# Nanobody designs against a SWIM zinc finger protein from Desulfallas thermosapovorans

Target sequence: MLRRLLGKVDDGRFGRALAGMQAGWQWECKERKAGYVEGYVKHGSKQYMVVIERRGRGGTARCSCEDAVKRGVLCKHIAFAAMSELGLAAAARSAHRQLQVLGR

Starting nanobody (numbered sequentially along the chain): QVQLQESGGGLVQAGGSLRLSCAASGSLDDFDLLGWYRQAPGKEREQVAGIFFNGYTIYADSVKGRFTISRDNDTVYLQMNSLKPEDTAVYYCAAIRYMPGGSGGSIEYWGQGTQVTVSS

Computed backbone of the complex, before any changes:
Amino acid sequence: MLRRLLGKVDDGRFGRALAGMQAGWQWECKERKAGYVEGYVKHGSKQYMVVIERRGRGGTARCSCEDAVKRGVLCKHIAFAAMSELGLAAAARSAHRQLQVLGR
Amino acid sequence: QVQLQESGGGLVQAGGSLRLSCAASGSLDDFDLLGWYRQAPGKEREQVAGIFFNGYTIYADSVKGRFTISRDNDTVYLQMNSLKPEDTAVYYCAAIRYMPGGSGGSIEYWGQGTQVTVSS
């Protein structure tokens, strides 16, 4: 479900979600069960509801952000939530350390 | 489980090019991140480039525009152009799967490394 969903996210939104992990965005999961994840993506005073639900072998997702509501796309917040559920925060932290050390 | 074997290292003059290959003994499809890392004598190992399961690539700032990571099935490549003496290191291939739920744990498989030496 989550990997297939991330596979449909465009590179720009995938990259912005990775940047969000480095910038201290938080994923607060409210409900997790087979084929269903619901929670909030938080940054500063902003928060966005994300729901990811299994449909067949893939999934559908929605977000309360303007990008998702108006365009019906897999936004950076949906990508961030899916990455967080998959445990990819460690990959983002590793990349951040490398870039800070090398890119001073 | 998978075994990784690097090849393509060697001695090259500054400004030259090398292409590293990493052959896997099995499928790489279950990994989240495939990557090239390097370690110079007396230094910590550092990430050079990575490719996620969806094809998204990341690079260290020091190699952007010079190095390109790619994947073809169960082989991972690193094309290294415009090499500098500072690129001298042992280069390692890695395949990494992260543990769900944000625990920070991972399962990592590493190759034995291949030496790259860039002479001035």
């Amino acid at each position: 479900m989550l990997r297939r969903l991330l596979g449909k996210v465009d590179d720009g939104r995938f990259g912005r979600a990775l940047a969000g992990m480095q910038a201290g965005w938080q994923w607060e999961c409210k409900e997790r069960k087979a084929g269903y994840v619901e929670g909030y993506v938080k940054h500063g005073s902003k928060q966005y509801m994300v729901v990811i639900e299994r449909r067949g072998r893939g999934g559908t997702a929605r977000c309360s952000c303007e990008d998702a509501v108006k365009r019906g796309v897999l936004c950076k917040h949906i990508a961030f939530a899916a990455m967080s559920e998959l445990g990819l925060a460690a990959a983002a932290r590793s990349a951040h350390r490398q870039l800070q050390v090398l890119g001073r | 489980q998978v075994q990784l074997q690097e090849s393509g290292g060697g001695l090259v003059q500054a400004g030259g090019s090398l292409r590293l290959s990493c052959a896997a003994s099995g499928s790489l499809d279950d990994f989240d991140l495939l990557g090239w890392y390097r370690q110079a004598p007396g230094k910590e190992r550092e990430q050079v480039a990575g490719i996620f399961f969806n094809g998204y690539t990341i690079y260290a700032d020091s190699v952007k525009g010079r190095f390109t990571i790619s994947r073809d099935n169960d082989t991972v490549y690193l094309q290294m152009n415009s090499l500098k003496p500072e690129d001298t290191a042992v280069y390692y291939c890695a395949a990494i799967r992260y543990m769900p739920g944000g625990s920070g744990g991972s399962i990592e498989y590493w190759g034995q490394g291949t030496q790259v030496t860039v002479s001035s």

All structures and binding effects described here came from computation rather than experiment.

## CDR3 and the target's central loop

Design 1 made the CDR3 swap Y98->F in the starting nanobody, which served as the template (the running best). Predicted binding was much weaker. Y98 had rested against target L88, A90 and A91, whereas the variant could not be placed reliably. Phenylalanine lacks only the hydroxyl, and these packing contacts did not explain so large a loss.

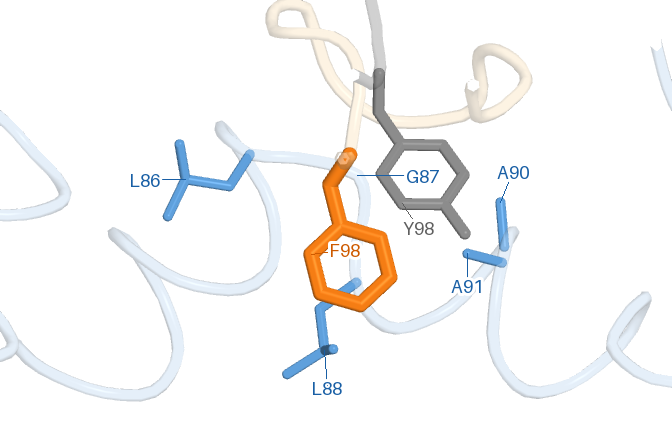
Y98->F near target L88, A90 and A91, with the old side chain in gray, the new one in orange and target residues in blue. Each close-up shows one of several predicted models, with close polar atoms joined by dashes; the text follows the consensus of the predictions, so the two can differ.

Design 2 combined F31->L in CDR1 with Y98->W and was expected to be a far weaker binder. F31 had only grazed target R3, and no dependable complex emerged. Tryptophan may have fitted poorly against the target loop, although the swaps were not tested separately.

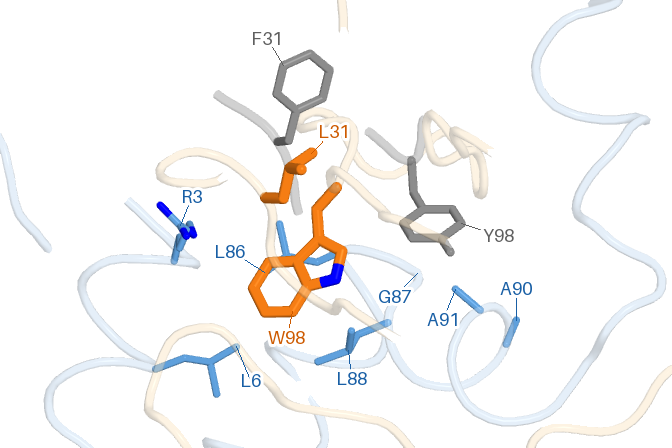
F31->L and Y98->W, shown with target R3, L6, L88, A90 and A91.

Design 3 paired I58->T in CDR2 with G101->S in CDR3. Computed binding went down sharply, leaving the binding mode uncertain. I58 had lightly touched target L18 and A95, while G101 had formed a backbone-to-backbone hydrogen bond with target E85. Serine might have restricted a backbone shape available to glycine, but either swap could have been responsible.

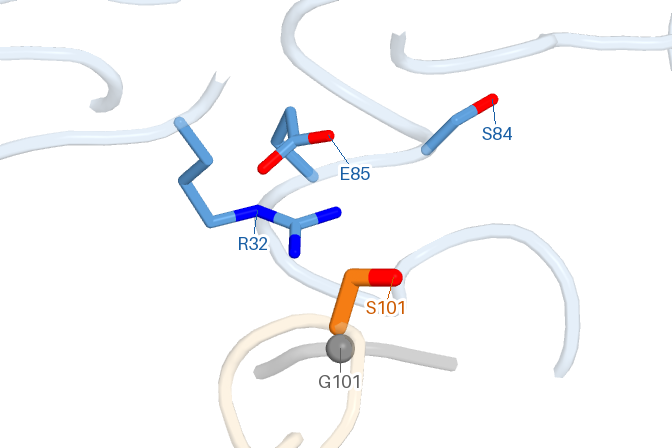
G101->S beside target R32, S84 and E85.

In design 4, Y98->M was predicted to impair binding severely. With a flexible chain replacing the ring that had lain against target L88, A90 and A91, no convincing pose was found. Hydrophobic character alone appeared insufficient here, and the template remained unchanged.

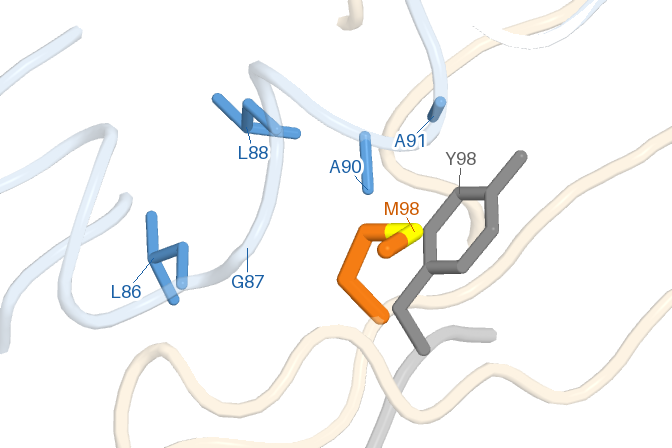
Y98->M next to the target loop from L86 to A91.

## The target's N-terminal helices and adjoining loop

Design 5 introduced F52->Y in CDR2, and predicted binding was stronger. F52 had contacted target F14, L18 and A91. Tyrosine kept the contacts with F14 and L18, gave up that with A91 and formed a hydrogen bond to the backbone of target A89. The pose also shifted, with binder Y98 moving from target A90 and A91 onto A89. Tyrosine probably suited this site because its ring could cover a hydrophobic patch while its hydroxyl reached a polar backbone group. This design became the template.

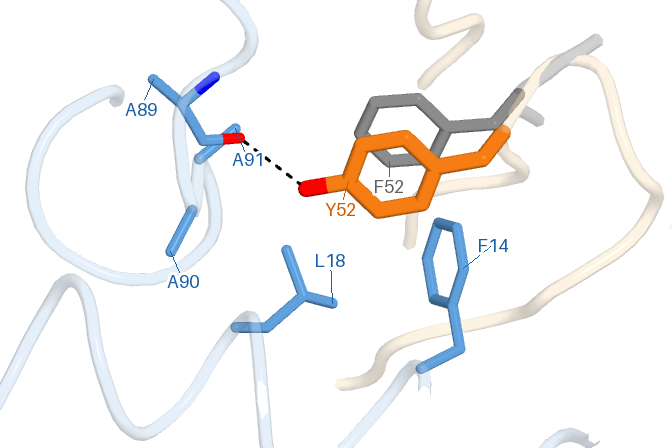
F52->Y among target F14, L18, A89, A90 and A91.

Design 6, carrying N54->F in CDR2 and Y98->Q, was expected to be a much weaker binder. In the template, N54 sat against target F14, and Y98 lay along target G87, L88 and A89. The variant had no trustworthy placement. Added bulk at 54, loss of the ring at 98, or both may have contributed.

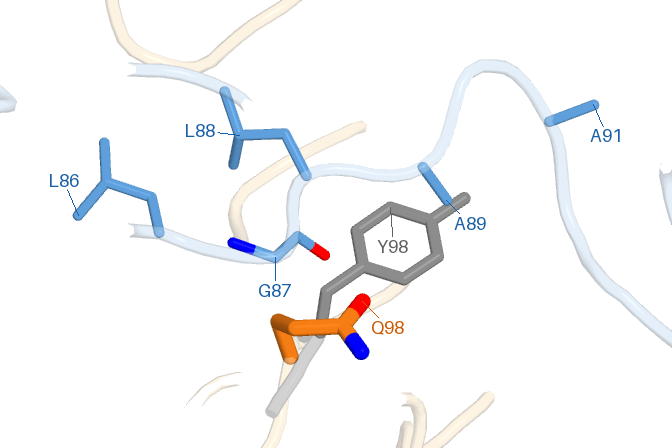
Y98->Q alongside target L86, G87, L88, A89 and A91.

For design 7, with D32->M in CDR1 and P100->D in CDR3, computed binding fell steeply. D32 had formed a salt bridge with target R3 and leaned on target L88, while P100 had brushed target E85, L86 and G87. Methionine could not supply the charge pairing, and the new aspartate might have been repelled by E85. Neither explanation could be checked, as the paired swaps left the complex poorly defined.

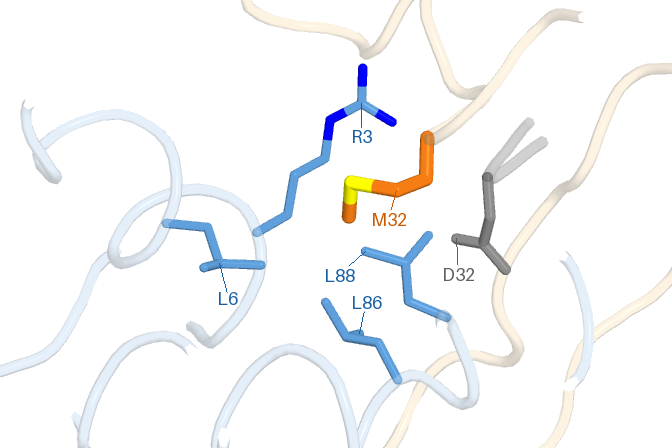
D32->M near target R3, L6, L86 and L88.

The CDR2 swap F53->G in design 8 was predicted to be very harmful. F53 had covered target R3 and L6, and without it no reliable pose remained. Glycine offers no side chain to meet leucine or the aliphatic part of arginine, and it may also have loosened the loop.

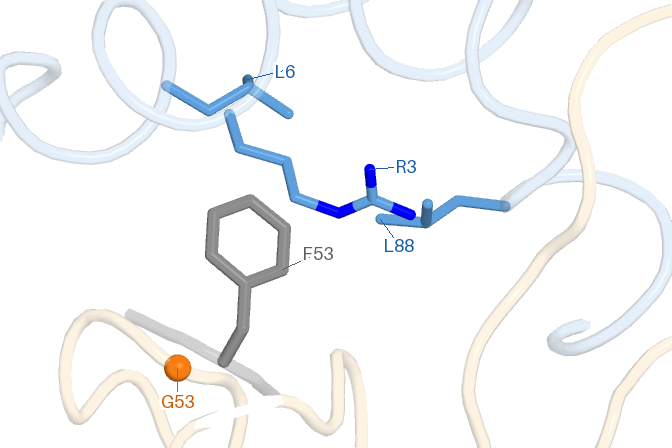
F53->G facing target R3, L6 and L88.

Design 9 tested Y56->L in CDR2, and its predicted binding was far weaker. Y56 had spanned target D11, F14, G15 and L18 along one helix, but the leucine variant could not be positioned with confidence. A flat ring can lie close to a helix where glycine leaves an opening, and branched leucine probably matched that surface less well.

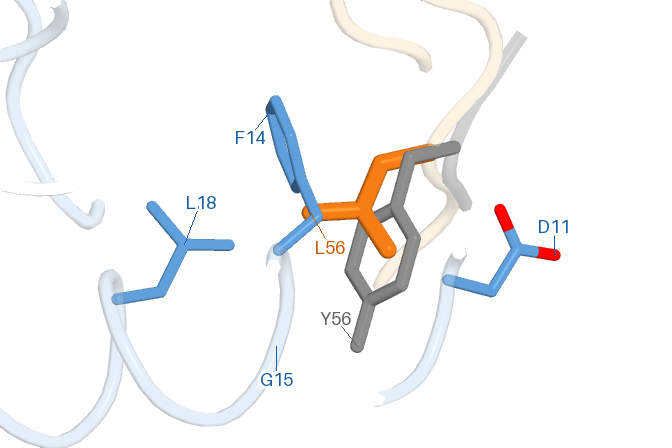
Y56->L, overlaid on the earlier design's pose, with target D11, F14, G15 and L18.

In design 10, N54->L was predicted to impair binding greatly. N54 had touched target F14, so a hydrophobic replacement was chemically plausible, yet no credible complex resulted. The contact did not account for this. Asparagine often supports tight turns, and both leucine here and phenylalanine in design 6 may have disturbed the shape of CDR2.

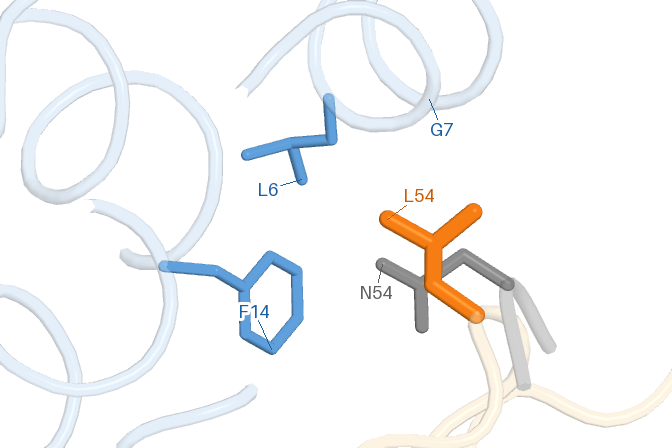
N54->L close to target L6, G7 and F14.

Design 11 joined Y56->L to Y109->W in CDR3 and was expected to be a far weaker binder. Y109 had made only glancing contact with target R104, and the variant's placement was uncertain. Removing the ring that covered target D11, F14, G15 and L18 had been enough to cause a large loss in design 9, so little could be inferred about tryptophan at 109.

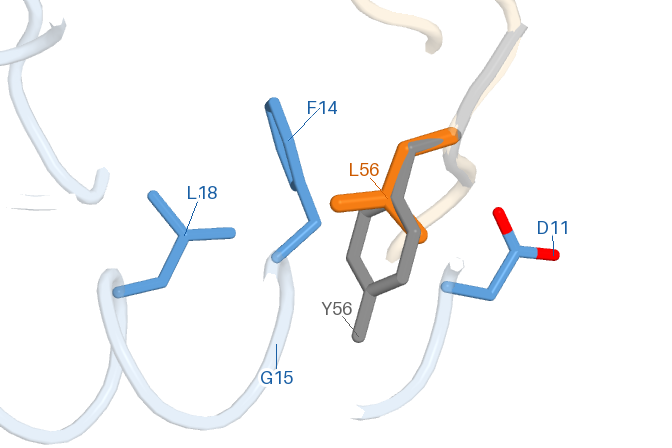
Y56->L, superimposed on the earlier design's pose, against target D11, F14, G15 and L18.

## CDR contacts around the target loop and flanking helices

With L33->V in CDR1 and I107->N in CDR3, computed binding for design 12 went down markedly. L33 had nestled against target A91, whereas I107 had no persistent target contact. The shorter valine may have failed to reach the alanine, but no well-defined pose was obtained, and a contribution from N107 could not be excluded.

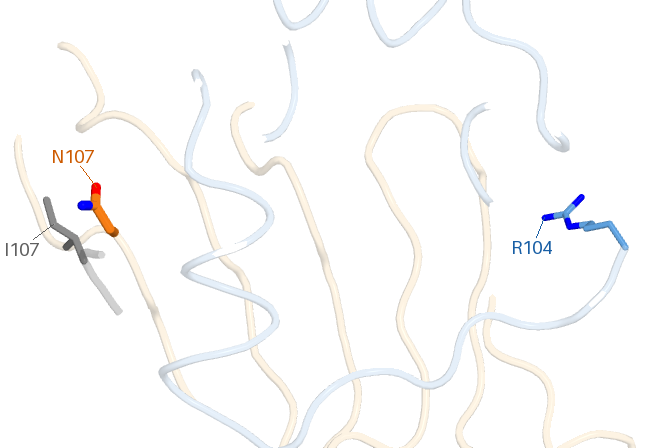
I107->N, shown with target R104.

Design 13 carried two CDR3 swaps, M99->I and I107->T, which together were predicted to improve binding. Like methionine, I99 only skimmed target L86 and G87, and position 107 still made no lasting contact. Elsewhere, binder framework residue Y37 gained a hydrogen bond to the backbone of target A92. The benefit may have been indirect, perhaps through the shape of CDR3, and could not be assigned to either swap. Both were carried forward in the new template.

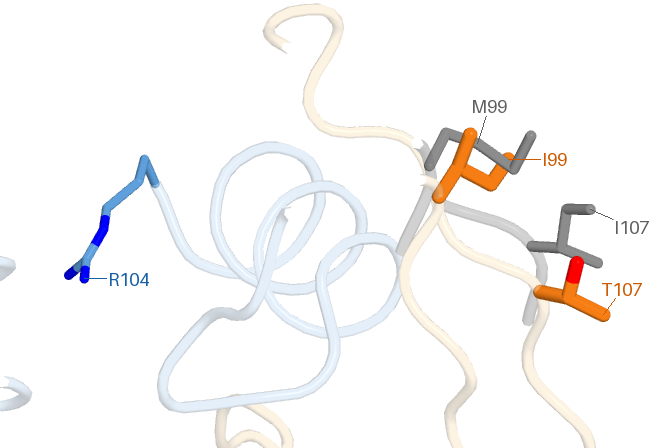
M99->I and I107->T, shown with target R104.

Design 14 combined L33->F with G105->N in CDR3, and predicted binding was much weaker. Unlike leucine, which met target A91, F33 held no stable contact, while N105 grazed target R93 as glycine had. Binder G102 gained a backbone hydrogen bond with target S84. However, binder Y37 and Y98 lost their hydrogen bonds to the backbones of target A92 and A91, respectively, and Y98 also came away from target R93. One or both larger side chains apparently disturbed the fit along the loop.

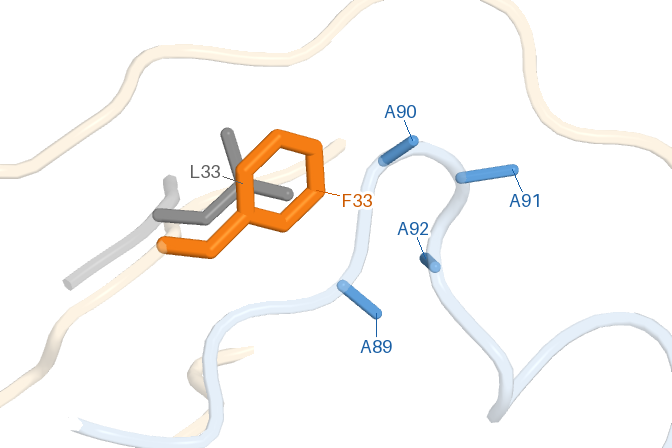
L33->F beside target A89, A90, A91 and A92.

Y56->F in design 15 was predicted to be harmless, with binding about unchanged. Phenylalanine covered target D11, F14, G15 and L18 just as tyrosine had. Taken with the leucine result, this suggested that the aromatic ring mattered and the hydroxyl was dispensable. The template kept Y56.

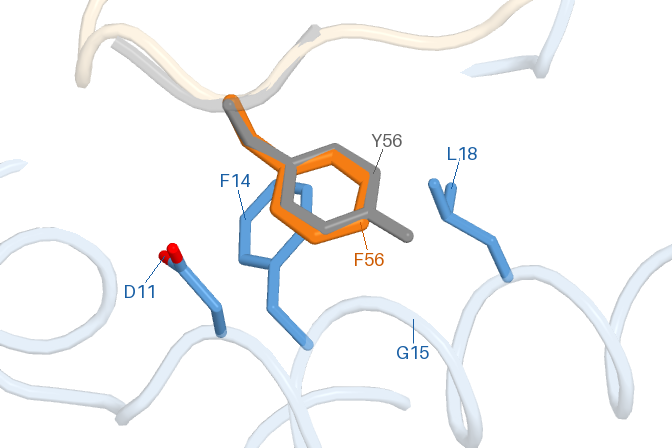
Y56->F along target D11, F14, G15 and L18.

Design 16 made the CDR3 swaps P100->A and G104->D and was expected to be a much weaker binder. In the current template, P100 lay against target L86, and the backbone of G104 formed a hydrogen bond to target R93. The variant yielded no dependable pose, even though aspartate could in principle pair with arginine. Replacing proline, glycine or both may have altered the loop geometry behind those contacts.

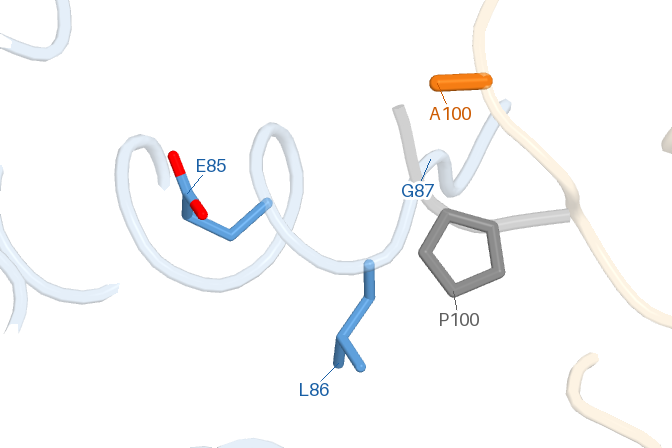
P100->A, laid onto the earlier design's pose, near target E85, L86 and G87.

In design 17, Y98->N made computed binding go down. Y98 had stretched across target G87, L88, A89 and R93, with hydrogen bonds to the backbones of A89 and A91. Asparagine still contacted G87 through A89 and bonded to the backbones of G87 and A89, but lost the links to A91 and R93. Binder R45 gained a backbone hydrogen bond with target H96, while binder E108 lost its bond to the backbone of target S94. A short polar side chain thus seemed to replace only part of tyrosine's combination of ring surface, reach and hydrogen bonding.

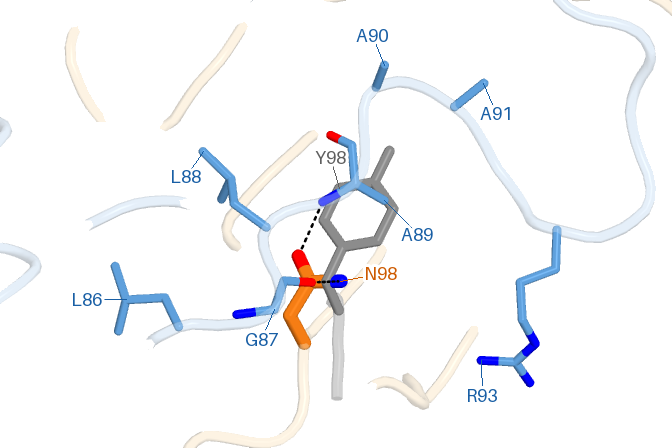
Y98->N beside target L86 through A91 and R93.

Design 18 paired L33->Y with G105->S, a combination predicted to be strongly harmful. Leucine's contact with target A91 gave way to a faint one between Y33 and target A90, and position 105 still only brushed target R93. Binder E108 lost both its contact with target A92 and its hydrogen bond to the backbone of R93. As in design 14, an aromatic residue at 33 accompanied loss of the glycine at 105, so their effects could not be separated.

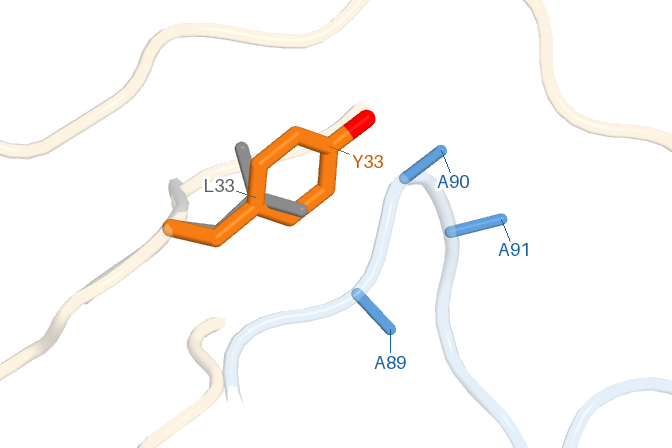
L33->Y next to target A89, A90 and A91.

For design 19, with S106->L in CDR3, predicted binding was far weaker. Serine had scarcely touched target R93, and leucine made a new contact with target S94. At the same time, binder Y98 lost contact with R93, and binder E108 lost its contact with target A92 and its bond to the R93 backbone. The added bulk probably displaced interactions worth more than the one it supplied.

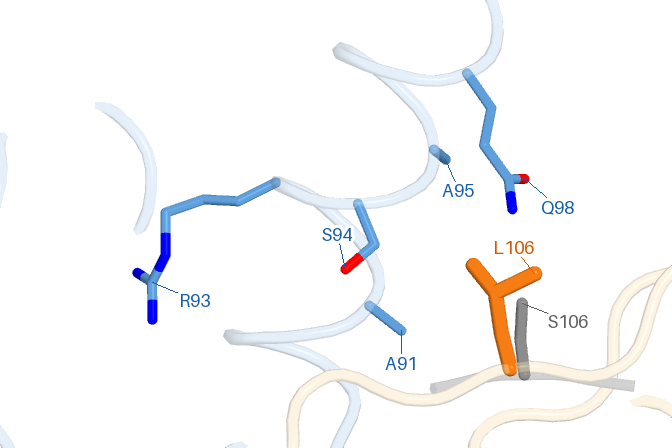
S106->L among target A91, R93, S94, A95 and Q98.

## The complete interface

Design 13, carrying F52->Y, M99->I and I107->T, was the best overall. It was expected to be a much stronger binder than the starting nanobody, although its modelled interface was only moderately certain.

Final sequence: QVQLQESGGGLVQAGGSLRLSCAASGSLDDFDLLGWYRQAPGKEREQVAGIYFNGYTIYADSVKGRFTISRDNDTVYLQMNSLKPEDTAVYYCAAIRYIPGGSGGSTEYWGQGTQVTVSS

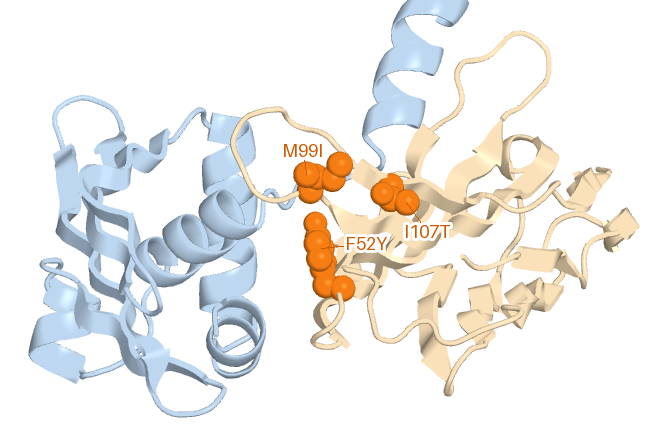
The final complex, with the target in pale blue, the binder in pale orange and side chains that differ from the start as orange spheres.

On the target's N-terminal helices, the predictions favored aromatic side chains from CDR2: F53 against target R3 and L6, and tyrosine or phenylalanine at 56 across target D11, F14, G15 and L18. Tyrosine was preferred at 52, where it contacted target F14 and L18 and bonded to the A89 backbone. Asparagine was favored over leucine at 54. Binder D32 supplied a negative charge opposite target R3, although it was never changed alone.

Along target G87 to S94, the predictions favored close packing combined with hydrogen bonds to the target backbone. Tyrosine at 98 was preferred to every replacement tried. Binder Y37, Q47 and E108 provided further backbone bonds but were not varied, while L33 met target A91 and P100 met target L86.

The predictions argued against removing the rings at 53 and 56, replacing Y98, or placing bulky leucine at 54 or 106. They also favored keeping L33, P100 and the glycines at 101, 104 and 105, though that evidence came only from paired swaps.